User: The target is Sigma-70 region 2 from Hydrogenobacter hydrogenophilus.

Target sequence: MLSFSAIHRIATRVAIKYPEYIRDEIYSAAVEGIVIALRRYDPTKGASIETFALAYAKGYAQKEWERWKKPFLSLDYEYESKDGTFTLAELLGKEDPELASVEYSSLVEKLAKEENEKKLLELLQEGHGIKECAKALGKSRVWVWKKLKKIKKRSQVLI

Starting minibinder: SRESREVERIIDALREIQRALRDDERLDRQADRAIAALRHNSRRDRRVLDLVEELFDSVIRAAVADEEFARRFDRRYFKALREIFDALDDRFDD

Backbone model:
């Protein structure tokens, strides 16, 4: 019932509220939510299809954001370093800038296998979005996302 | 030649989406039409974007109608749809 153009508008509207570095993933989650909403939509129950789809888009977007913020990367998961353990929450949050920087550097050494990956993780620590990271590294946004997915997978297996 | 490489990237992305569509002859043919349009016209031709949007409309309708299709046509394909659309639409806005 909704065109792709309408779905794209709804998913974009939701996704723009989230940090740029995750926006592509949030968009995709929102579209998935809209598809499910359209499958469940009953026009005889009086709600507009757009309102119903938007509710699902928001719910799926927030669930995907919680995965990125929290952890399955396990922002609370303890990774081993030579001097103890620390979490990804410390890497992506700004709890104590000096302490976070030291622990982040240790995790970067374990997770990054080459200089571009090190620079990428450092740019994210500074709060840059995916587009800014791509530009700074001379790479595409797709390259950045592929690297982040590989780094995430590495954190689950090696650490 | 750089334009040619970018068009081939978009075609490769469309072919990857097409693999998920193979069991539906109508969608498979729509993907072929979109790919053919990209090969034979400027990608700035509005007709190319219209054919791609028509394909994407049909894919969404299939995903709504069929939960098994929707499980196979997951989030990575929705990302691919956006990436194709962004590649075509950014050029038209200039």
């Amino acid at each position: 019932m909704l065109s792709f153009s309408a779905i794209h508008r709804i998913a974009t509207r939701v996704a723009i509220k989230y940090p740029e570095y995750i926006r592509d993933e949030i968009y995709s989650a929102a579209v998935e939510g809209i598809v499910i909403a359209l499958r469940r939509y009953d026009p005889t129950k009086g709600a507009s299809i757009e309102t119903f789809a938007l509710a699902y888009a928001k719910g799926y977007a927030q669930k995907e954001w919680e995965r990125w913020k929290k952890p399955f990367l396990s922002l609370d998961y303890e990774y081993e370093s030579k001097d103890g353990t620390f979490t990804l929450a410390e890497l992506l949050g700004k709890e104590d800038p000096e302490l976070a920087s030291v622990e982040y550097s240790s995790l970067v050494e374990k997770l990054a296998k080459e200089e571009n990956e090190k620079k990428l993780l450092e740019l994210l620590q500074e709060g840059h979005g995916i587009k800014e990271c791509a530009k700074a590294l001379g790479k595409s946004r797709v390259w950045v996302w592929k690297k982040l997915k590989k780094i995430k997978k590495r954190s689950q297996v090696l650490i | 030649s750089r334009e040619s490489r970018e068009v081939e990237r978009i075609i490769d992305a469309l072919r990857e989406i097409q693999r998920a569509l193979r069991d539906d002859e109508r969608l498979d043919r729509q993907a072929d039409r979109a790919i053919a349009a990209l090969r034979h016209n400027s990608r700035r031709d509005r007709r190319v974007l219209d054919l791609v949007e028509e394909l994407f409309d049909s894919v969404i309708r299939a995903a709504v109608a069929d939960e098994e299709f929707a499980r196979r046509f997951d989030r990575r394909y929705f990302k691919a749809l956006r990436e194709i659309f962004d590649a075509l639409d950014d050029r038209f806005d200039d």

The structures and effects discussed here are predicted rather than measured, so real binding may differ. What happens when the binder takes p.Val64Ala, p.Arg75Asp and p.Arg82Ile?

Advisor: Predicted binding is much weaker than at the start, and the model cannot place this mutant reliably. Binder Val64 originally rests against target Val35, Leu38 and Arg39, while both arginines pair with acidic target residues. Shrinking the valine and removing those positive charges could each hurt.

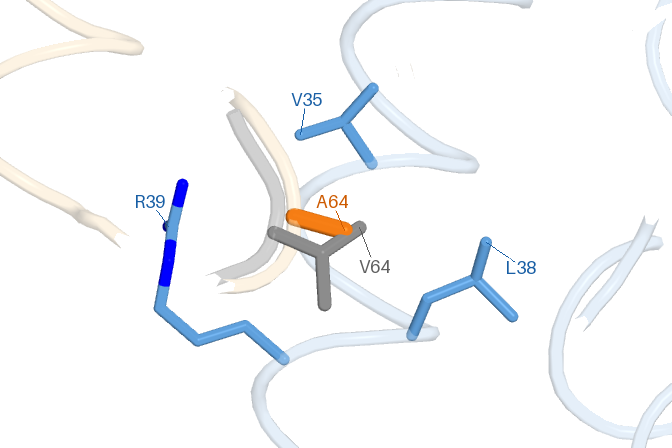
The p.Val64Ala swap overlaid on the earlier pose, with the old side chain gray, the new one orange, and target Val35, Leu38 and Arg39 blue. Each close-up shows one of several predicted models, with close polar atoms joined by dashes; the text follows the consensus of the predictions, so the two can differ.

User: What about p.Asp57Glu, p.Ala63Val, p.Glu67Gly and p.Lys79Arg?

Advisor: This mutant is predicted to bind far more weakly, with no dependable pose. In the starting binder, Asp57 hydrogen-bonds to the backbone of target Phe4, and Ala63 and Glu67 engage target Arg39. Glycine might loosen helix 4, but the four effects cannot be separated.

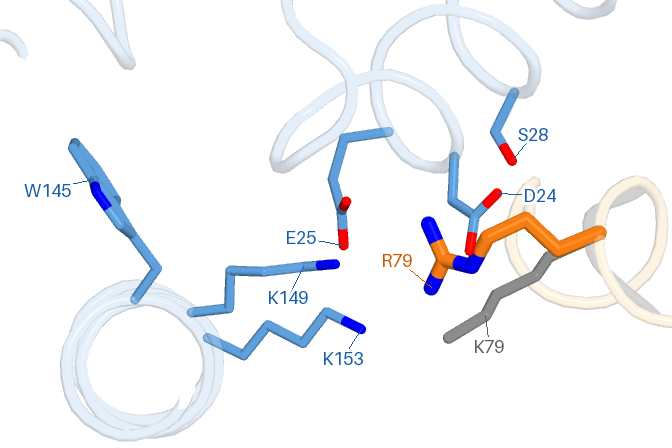
The p.Lys79Arg swap, with target Asp24, Glu25 and Ser28.

User: And p.Phe78Leu alone?

Advisor: It is predicted to diminish binding sharply. From helix 5, binder Phe78 covers target Ser28, Val31 and Glu32, whereas leucine reaches only the first two. Both are hydrophobic, so shape and reach probably matter here.

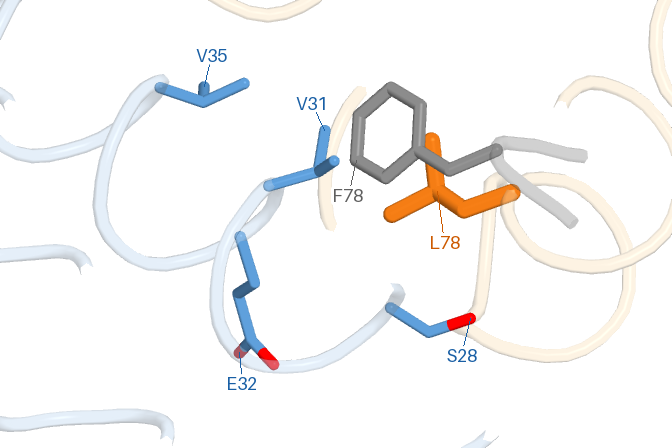
The p.Phe78Leu swap, with target Ser28, Val31, Glu32 and Val35.

User: What does p.Arg61Gln do?

Advisor: Predicted binding is stronger. Binder Arg61, on helix 3, has no lasting partner on the target, but glutamine settles against target Met1. A shorter, neutral side chain may sit more comfortably beside that methionine. This mutant becomes the best design so far.

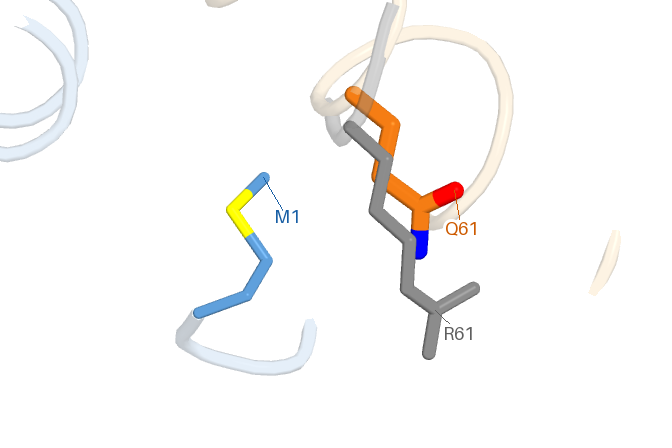
The p.Arg61Gln swap, with target Met1.

User: From there, how do p.Gln61Ile, p.Arg75His and p.Phe85Thr fare?

Advisor: The mutant is predicted to bind much worse. Binder Ile61 lets go of target Met1, and His75 lacks arginine's salt bridges to target Glu32, Glu64 and Glu80. Binder Thr85 meets only target His8, where phenylalanine also covers target Phe4 and Ser5. Lost charge pairing and lost surface plausibly both contribute.

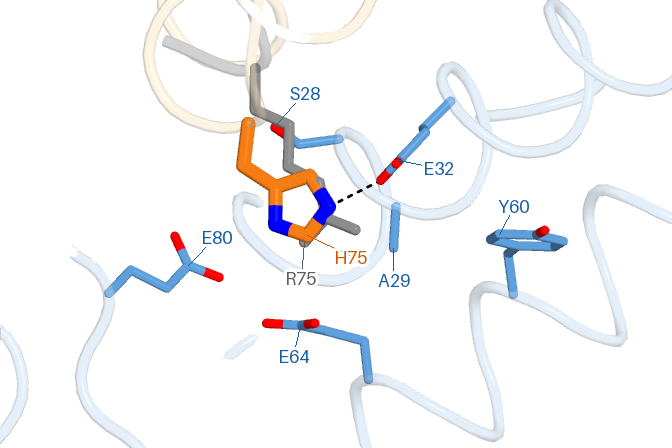
The p.Arg75His swap, with target Ser28, Glu32, Glu64 and Glu80.

User: What comes of p.Ile60Val, p.Val64Leu and p.Phe85Val?

Advisor: By the model, this mutant is far less likely to bind, and its placement is uncertain. The original side chains fit against target residues including Phe4, Ile7, Val35 and Leu38. All three replacements are nonpolar too, which suggests that hydrophobicity alone is not enough.

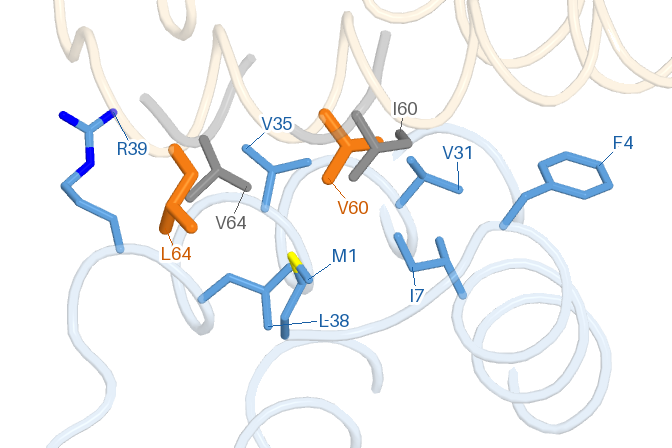
The p.Val64Leu and p.Ile60Val swaps, with target Phe4, Ile7, Val35 and Leu38.

User: How about p.Arg75Pro?

Advisor: Predicted binding is much weaker. Binder Pro75 keeps a backbone hydrogen bond to target Ser28 but gives up arginine's salt bridges and its packing against target Ser28 and Ala29. Proline cannot complement this acidic patch, and it may also strain helix 5.

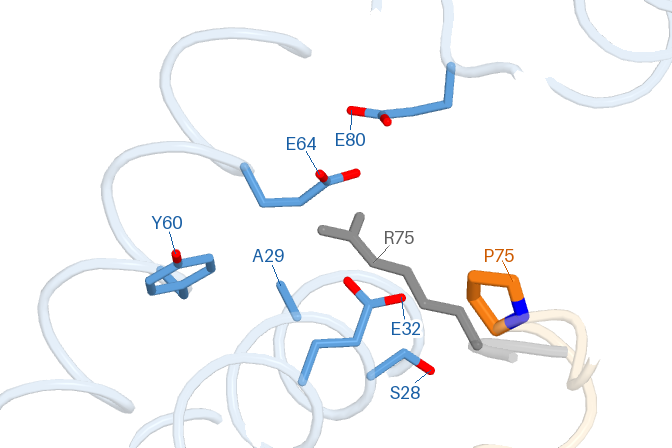
The p.Arg75Pro swap, with target Ser28, Ala29, Glu32, Glu64 and Glu80.

User: What if the binder has p.Leu81Arg, p.Arg82Lys and p.Glu83Asp?

Advisor: It is predicted to bind far worse, and no trustworthy arrangement emerges. Binder Leu81 normally lies against target Phe4, while binder Arg82 pairs with target Asp24. Putting a charge beside the aromatic ring is a plausible culprit, though the milder swaps may contribute.

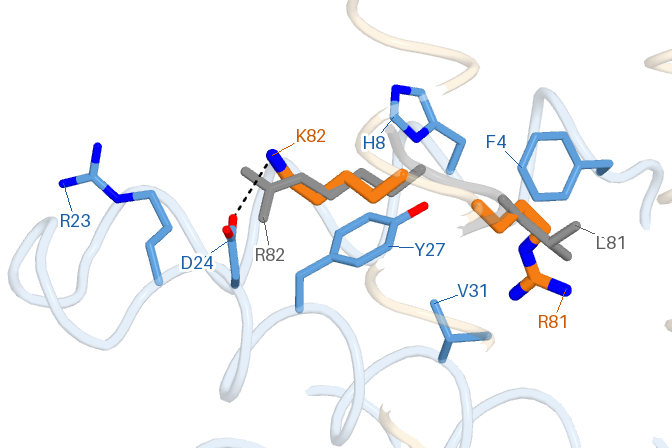
The p.Arg82Lys and p.Leu81Arg swaps, with target Phe4, Asp24 and Tyr27.

User: And p.Glu67Gln?

Advisor: Predicted binding is about the same. On helix 4, glutamine still leans on target Arg39 but cannot form glutamate's salt bridge, so that charge pair seems dispensable. The best design so far keeps Glu67.

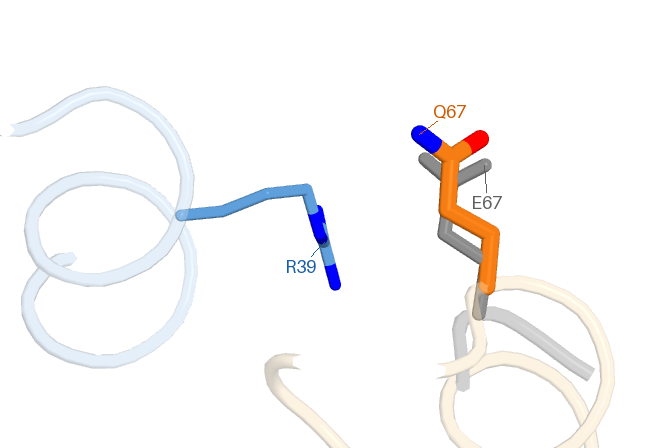
The p.Glu67Gln swap, with target Arg39.

User: What follows from p.Phe56Ala, p.Ala63Tyr, p.Phe78Met and p.Lys79His?

Advisor: Together they are predicted to diminish binding greatly. Binder Ala56 still touches target Phe4, and Tyr63 meets target Val35. However, binder Met78 retains only target Val31, and His79 loses lysine's salt bridge to target Asp24. A looser hold by helix 5 may be part of the explanation.

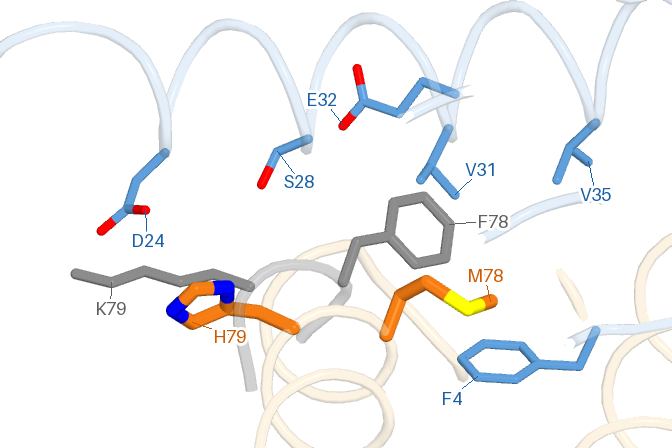
The p.Phe78Met and p.Lys79His swaps, with target Asp24, Ser28, Val31 and Glu32.

User: What about p.Ala63Lys, p.Lys79Leu and p.Arg82Lys?

Advisor: This mutant is predicted to bind more tightly. Binder Lys63 keeps the backbone hydrogen bond to target Arg39, and its longer chain reaches target Val35 and forms a salt bridge with target Glu32. Binder Leu79 and Lys82 stay against target Asp24 and Tyr27 respectively, though both positions lose their salt bridges to that aspartate. Elsewhere, binder Arg75 gains a bridge to target Glu25, and binder Glu83 no longer sits near the like-charged target Asp24. No swap can take sole credit, and all three enter the best design so far.

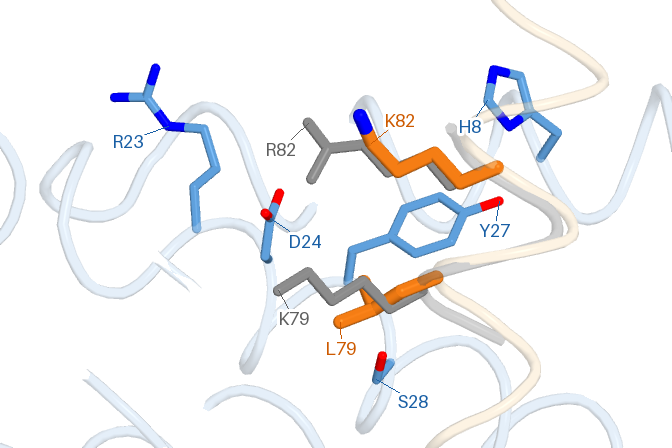
The p.Lys79Leu and p.Arg82Lys swaps, with target Asp24, Tyr27 and Ser28.

User: How does p.Phe85Tyr compare with that design?

Advisor: It leaves predicted binding essentially unchanged. Tyrosine covers target Phe4, Ser5 and His8 just as phenylalanine does, and adds a hydrogen bond to the serine. That bond may merely replace one with water. The binder keeps Phe85.

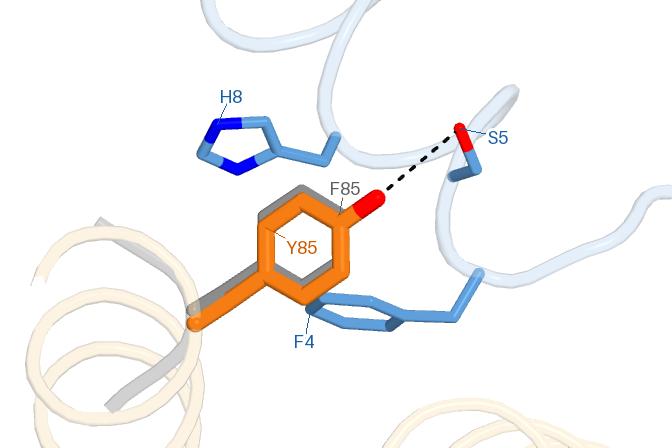
The p.Phe85Tyr swap, with the old binder overlaid on the new pose beside target Phe4, Ser5 and His8.

User: And p.Lys63Leu?

Advisor: The mutant is predicted to bind about equally well. Leucine drops the salt bridge to target Glu32 but preserves the contact with target Val35 and the backbone bond to target Arg39. The charge therefore looks optional, although binder Lys63 stays.

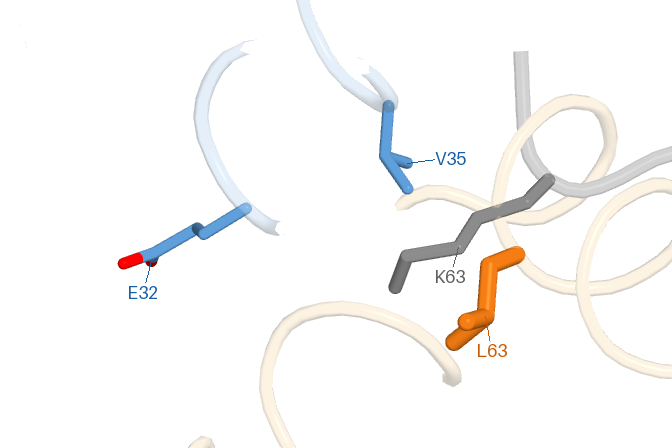
The p.Lys63Leu swap, with target Glu32 and Val35.

User: What happens with p.His40Arg, p.Glu53His and p.Asp57Thr?

Advisor: Predicted binding is far weaker. Binder position 40 has no stable target contact either way, and His53 only grazes target Phe4. Binder Thr57 keeps aspartate's hydrogen bond to the target Phe4 backbone but loses touch with target Ser3. These modest changes do not readily explain so large a drop.

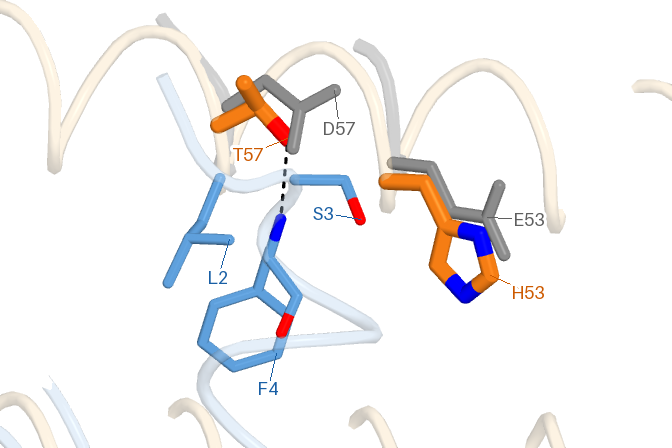
The p.Asp57Thr and p.Glu53His swaps, with target Leu2, Ser3 and Phe4.

User: What does p.Ile60Val do by itself?

Advisor: This mutant is predicted to bind more weakly. Binder Ile60 spans target Phe4, Ile7 and Val35, while valine, one carbon smaller, reaches only target Ile7. Binder Phe78 also slips off target Ser28 and Glu32. The extra carbon probably helps seat the binder on this hydrophobic patch.

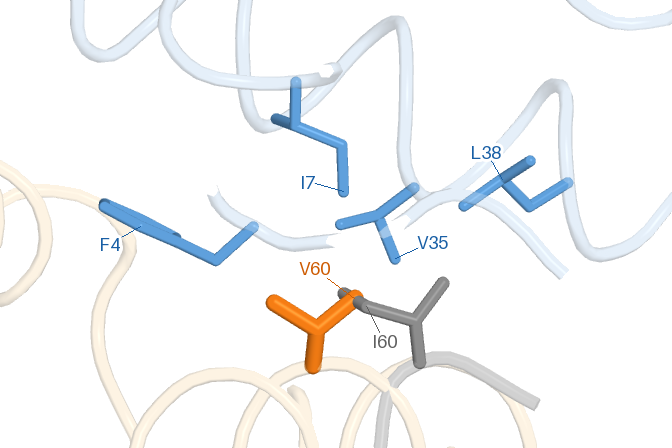
The p.Ile60Val swap, with target Phe4, Ile7, Val35 and Leu38.

User: How about p.Ile60Leu, p.Arg75Lys, p.Leu79Phe and p.Leu81Arg?

Advisor: By the model, binding becomes much less likely. Binder Leu60 holds only target Phe4, and Lys75, although positive, lacks arginine's bridges to target Glu25 and Glu64. Binder Phe79 adds contact with target Lys149, while Arg81 brings a charge against target Phe4. Arginine's broad, branched tip may suit position 75 better than lysine's, but this mutant does not isolate that effect.

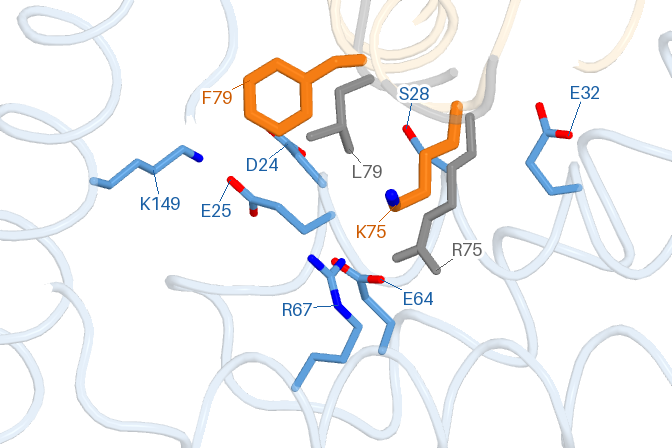
The p.Arg75Lys and p.Leu79Phe swaps, with the old binder overlaid on the new pose beside target Asp24, Glu25, Glu32, Glu64 and Lys149.

User: What comes of p.Ala70Ser, p.Phe78Ile, p.Phe85Trp and p.Asp93Asn?

Advisor: The combination is predicted to boost binding. Binder Ile78 keeps target Ser28, Val31 and Glu32 and adds target Tyr27, while Trp85 lays a larger ring over target Phe4, Ser5 and His8. Binder Ser70 only brushes the target, and Asn93 has no persistent contact. Binder Glu67 and Lys82 also regain salt bridges to target Arg39 and Asp24. A closer fit along helix 5 is a reasonable inference, though no swap is tested alone. All four join the best design so far.

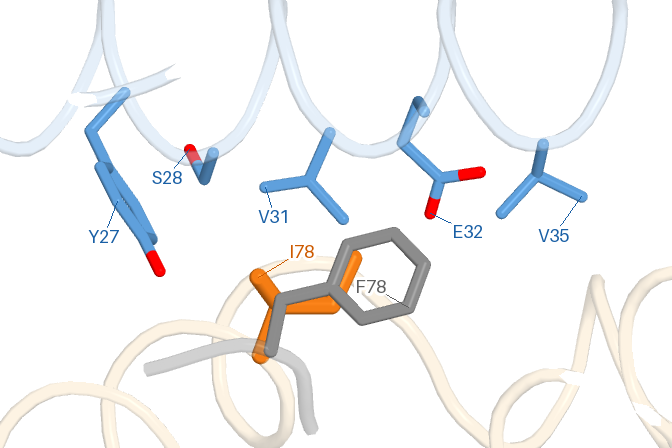
The p.Phe78Ile swap, with target Tyr27, Ser28, Val31 and Glu32.

User: And p.Glu53His, p.Asp57Met and p.Val64Trp?

Advisor: The mutant is predicted to bind much more weakly. Binder His53 and Met57 both touch target Phe4, but aspartate's hydrogen bond to its backbone disappears. Binder Trp64 loses valine's contact with target Val35, and binder Ile60 leaves target Phe4 and Ile7. The bulkier side chains may displace well-fitted contacts even as they make new ones.

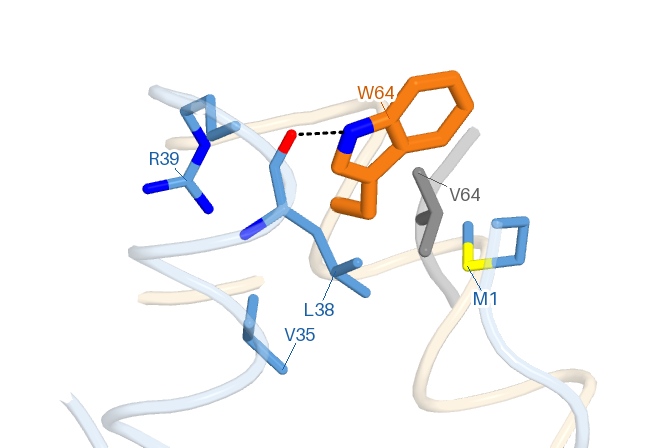
The p.Val64Trp swap, with target Met1, Val35, Leu38 and Arg39.

User: Which design is best overall?

Advisor: It is the one carrying p.Arg61Gln, p.Ala63Lys, p.Ala70Ser, p.Phe78Ile, p.Lys79Leu, p.Arg82Lys, p.Phe85Trp and p.Asp93Asn. It is predicted to bind far better than the starting binder, with a confidently modelled interface.

Its sequence: SRESREVERIIDALREIQRALRDDERLDRQADRAIAALRHNSRRDRRVLDLVEELFDSVIQAKVADEEFSRRFDRRYILALKEIWDALDDRFND

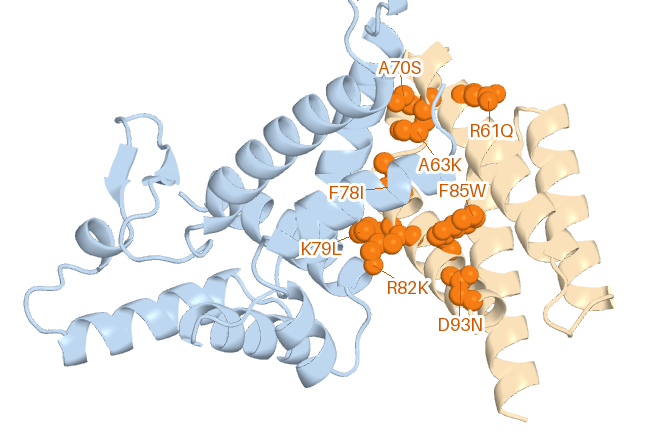
The whole final complex, with the target pale blue, the binder pale orange, and side chains that differ from the start as orange spheres.

User: What does this target want from a binder?

Advisor: The predictions favor closely fitted hydrophobic side chains on helices 3 and 5. Binder Phe56, Ile60, Leu81 and an aromatic residue at 85 gather around target Phe4, and a compact Val64 meets target Val35 and Leu38. Binder position 78 appears to need coverage of target Ser28, Val31 and Glu32, which phenylalanine and isoleucine provide.

Among polar binder residues, they favor Arg75 facing the target's glutamates, Asp57 at the target Phe4 backbone, and Gln61 beside target Met1. Binder position 63 accepts lysine or leucine, and position 67 glutamate or glutamine.

They argue against valine at binder position 60, proline at 75 and leucine at 78. Less certainly, since the evidence comes from combined swaps, they also disfavor other replacements for Arg75, resizing Val64, arginine at 81 and small side chains at 85.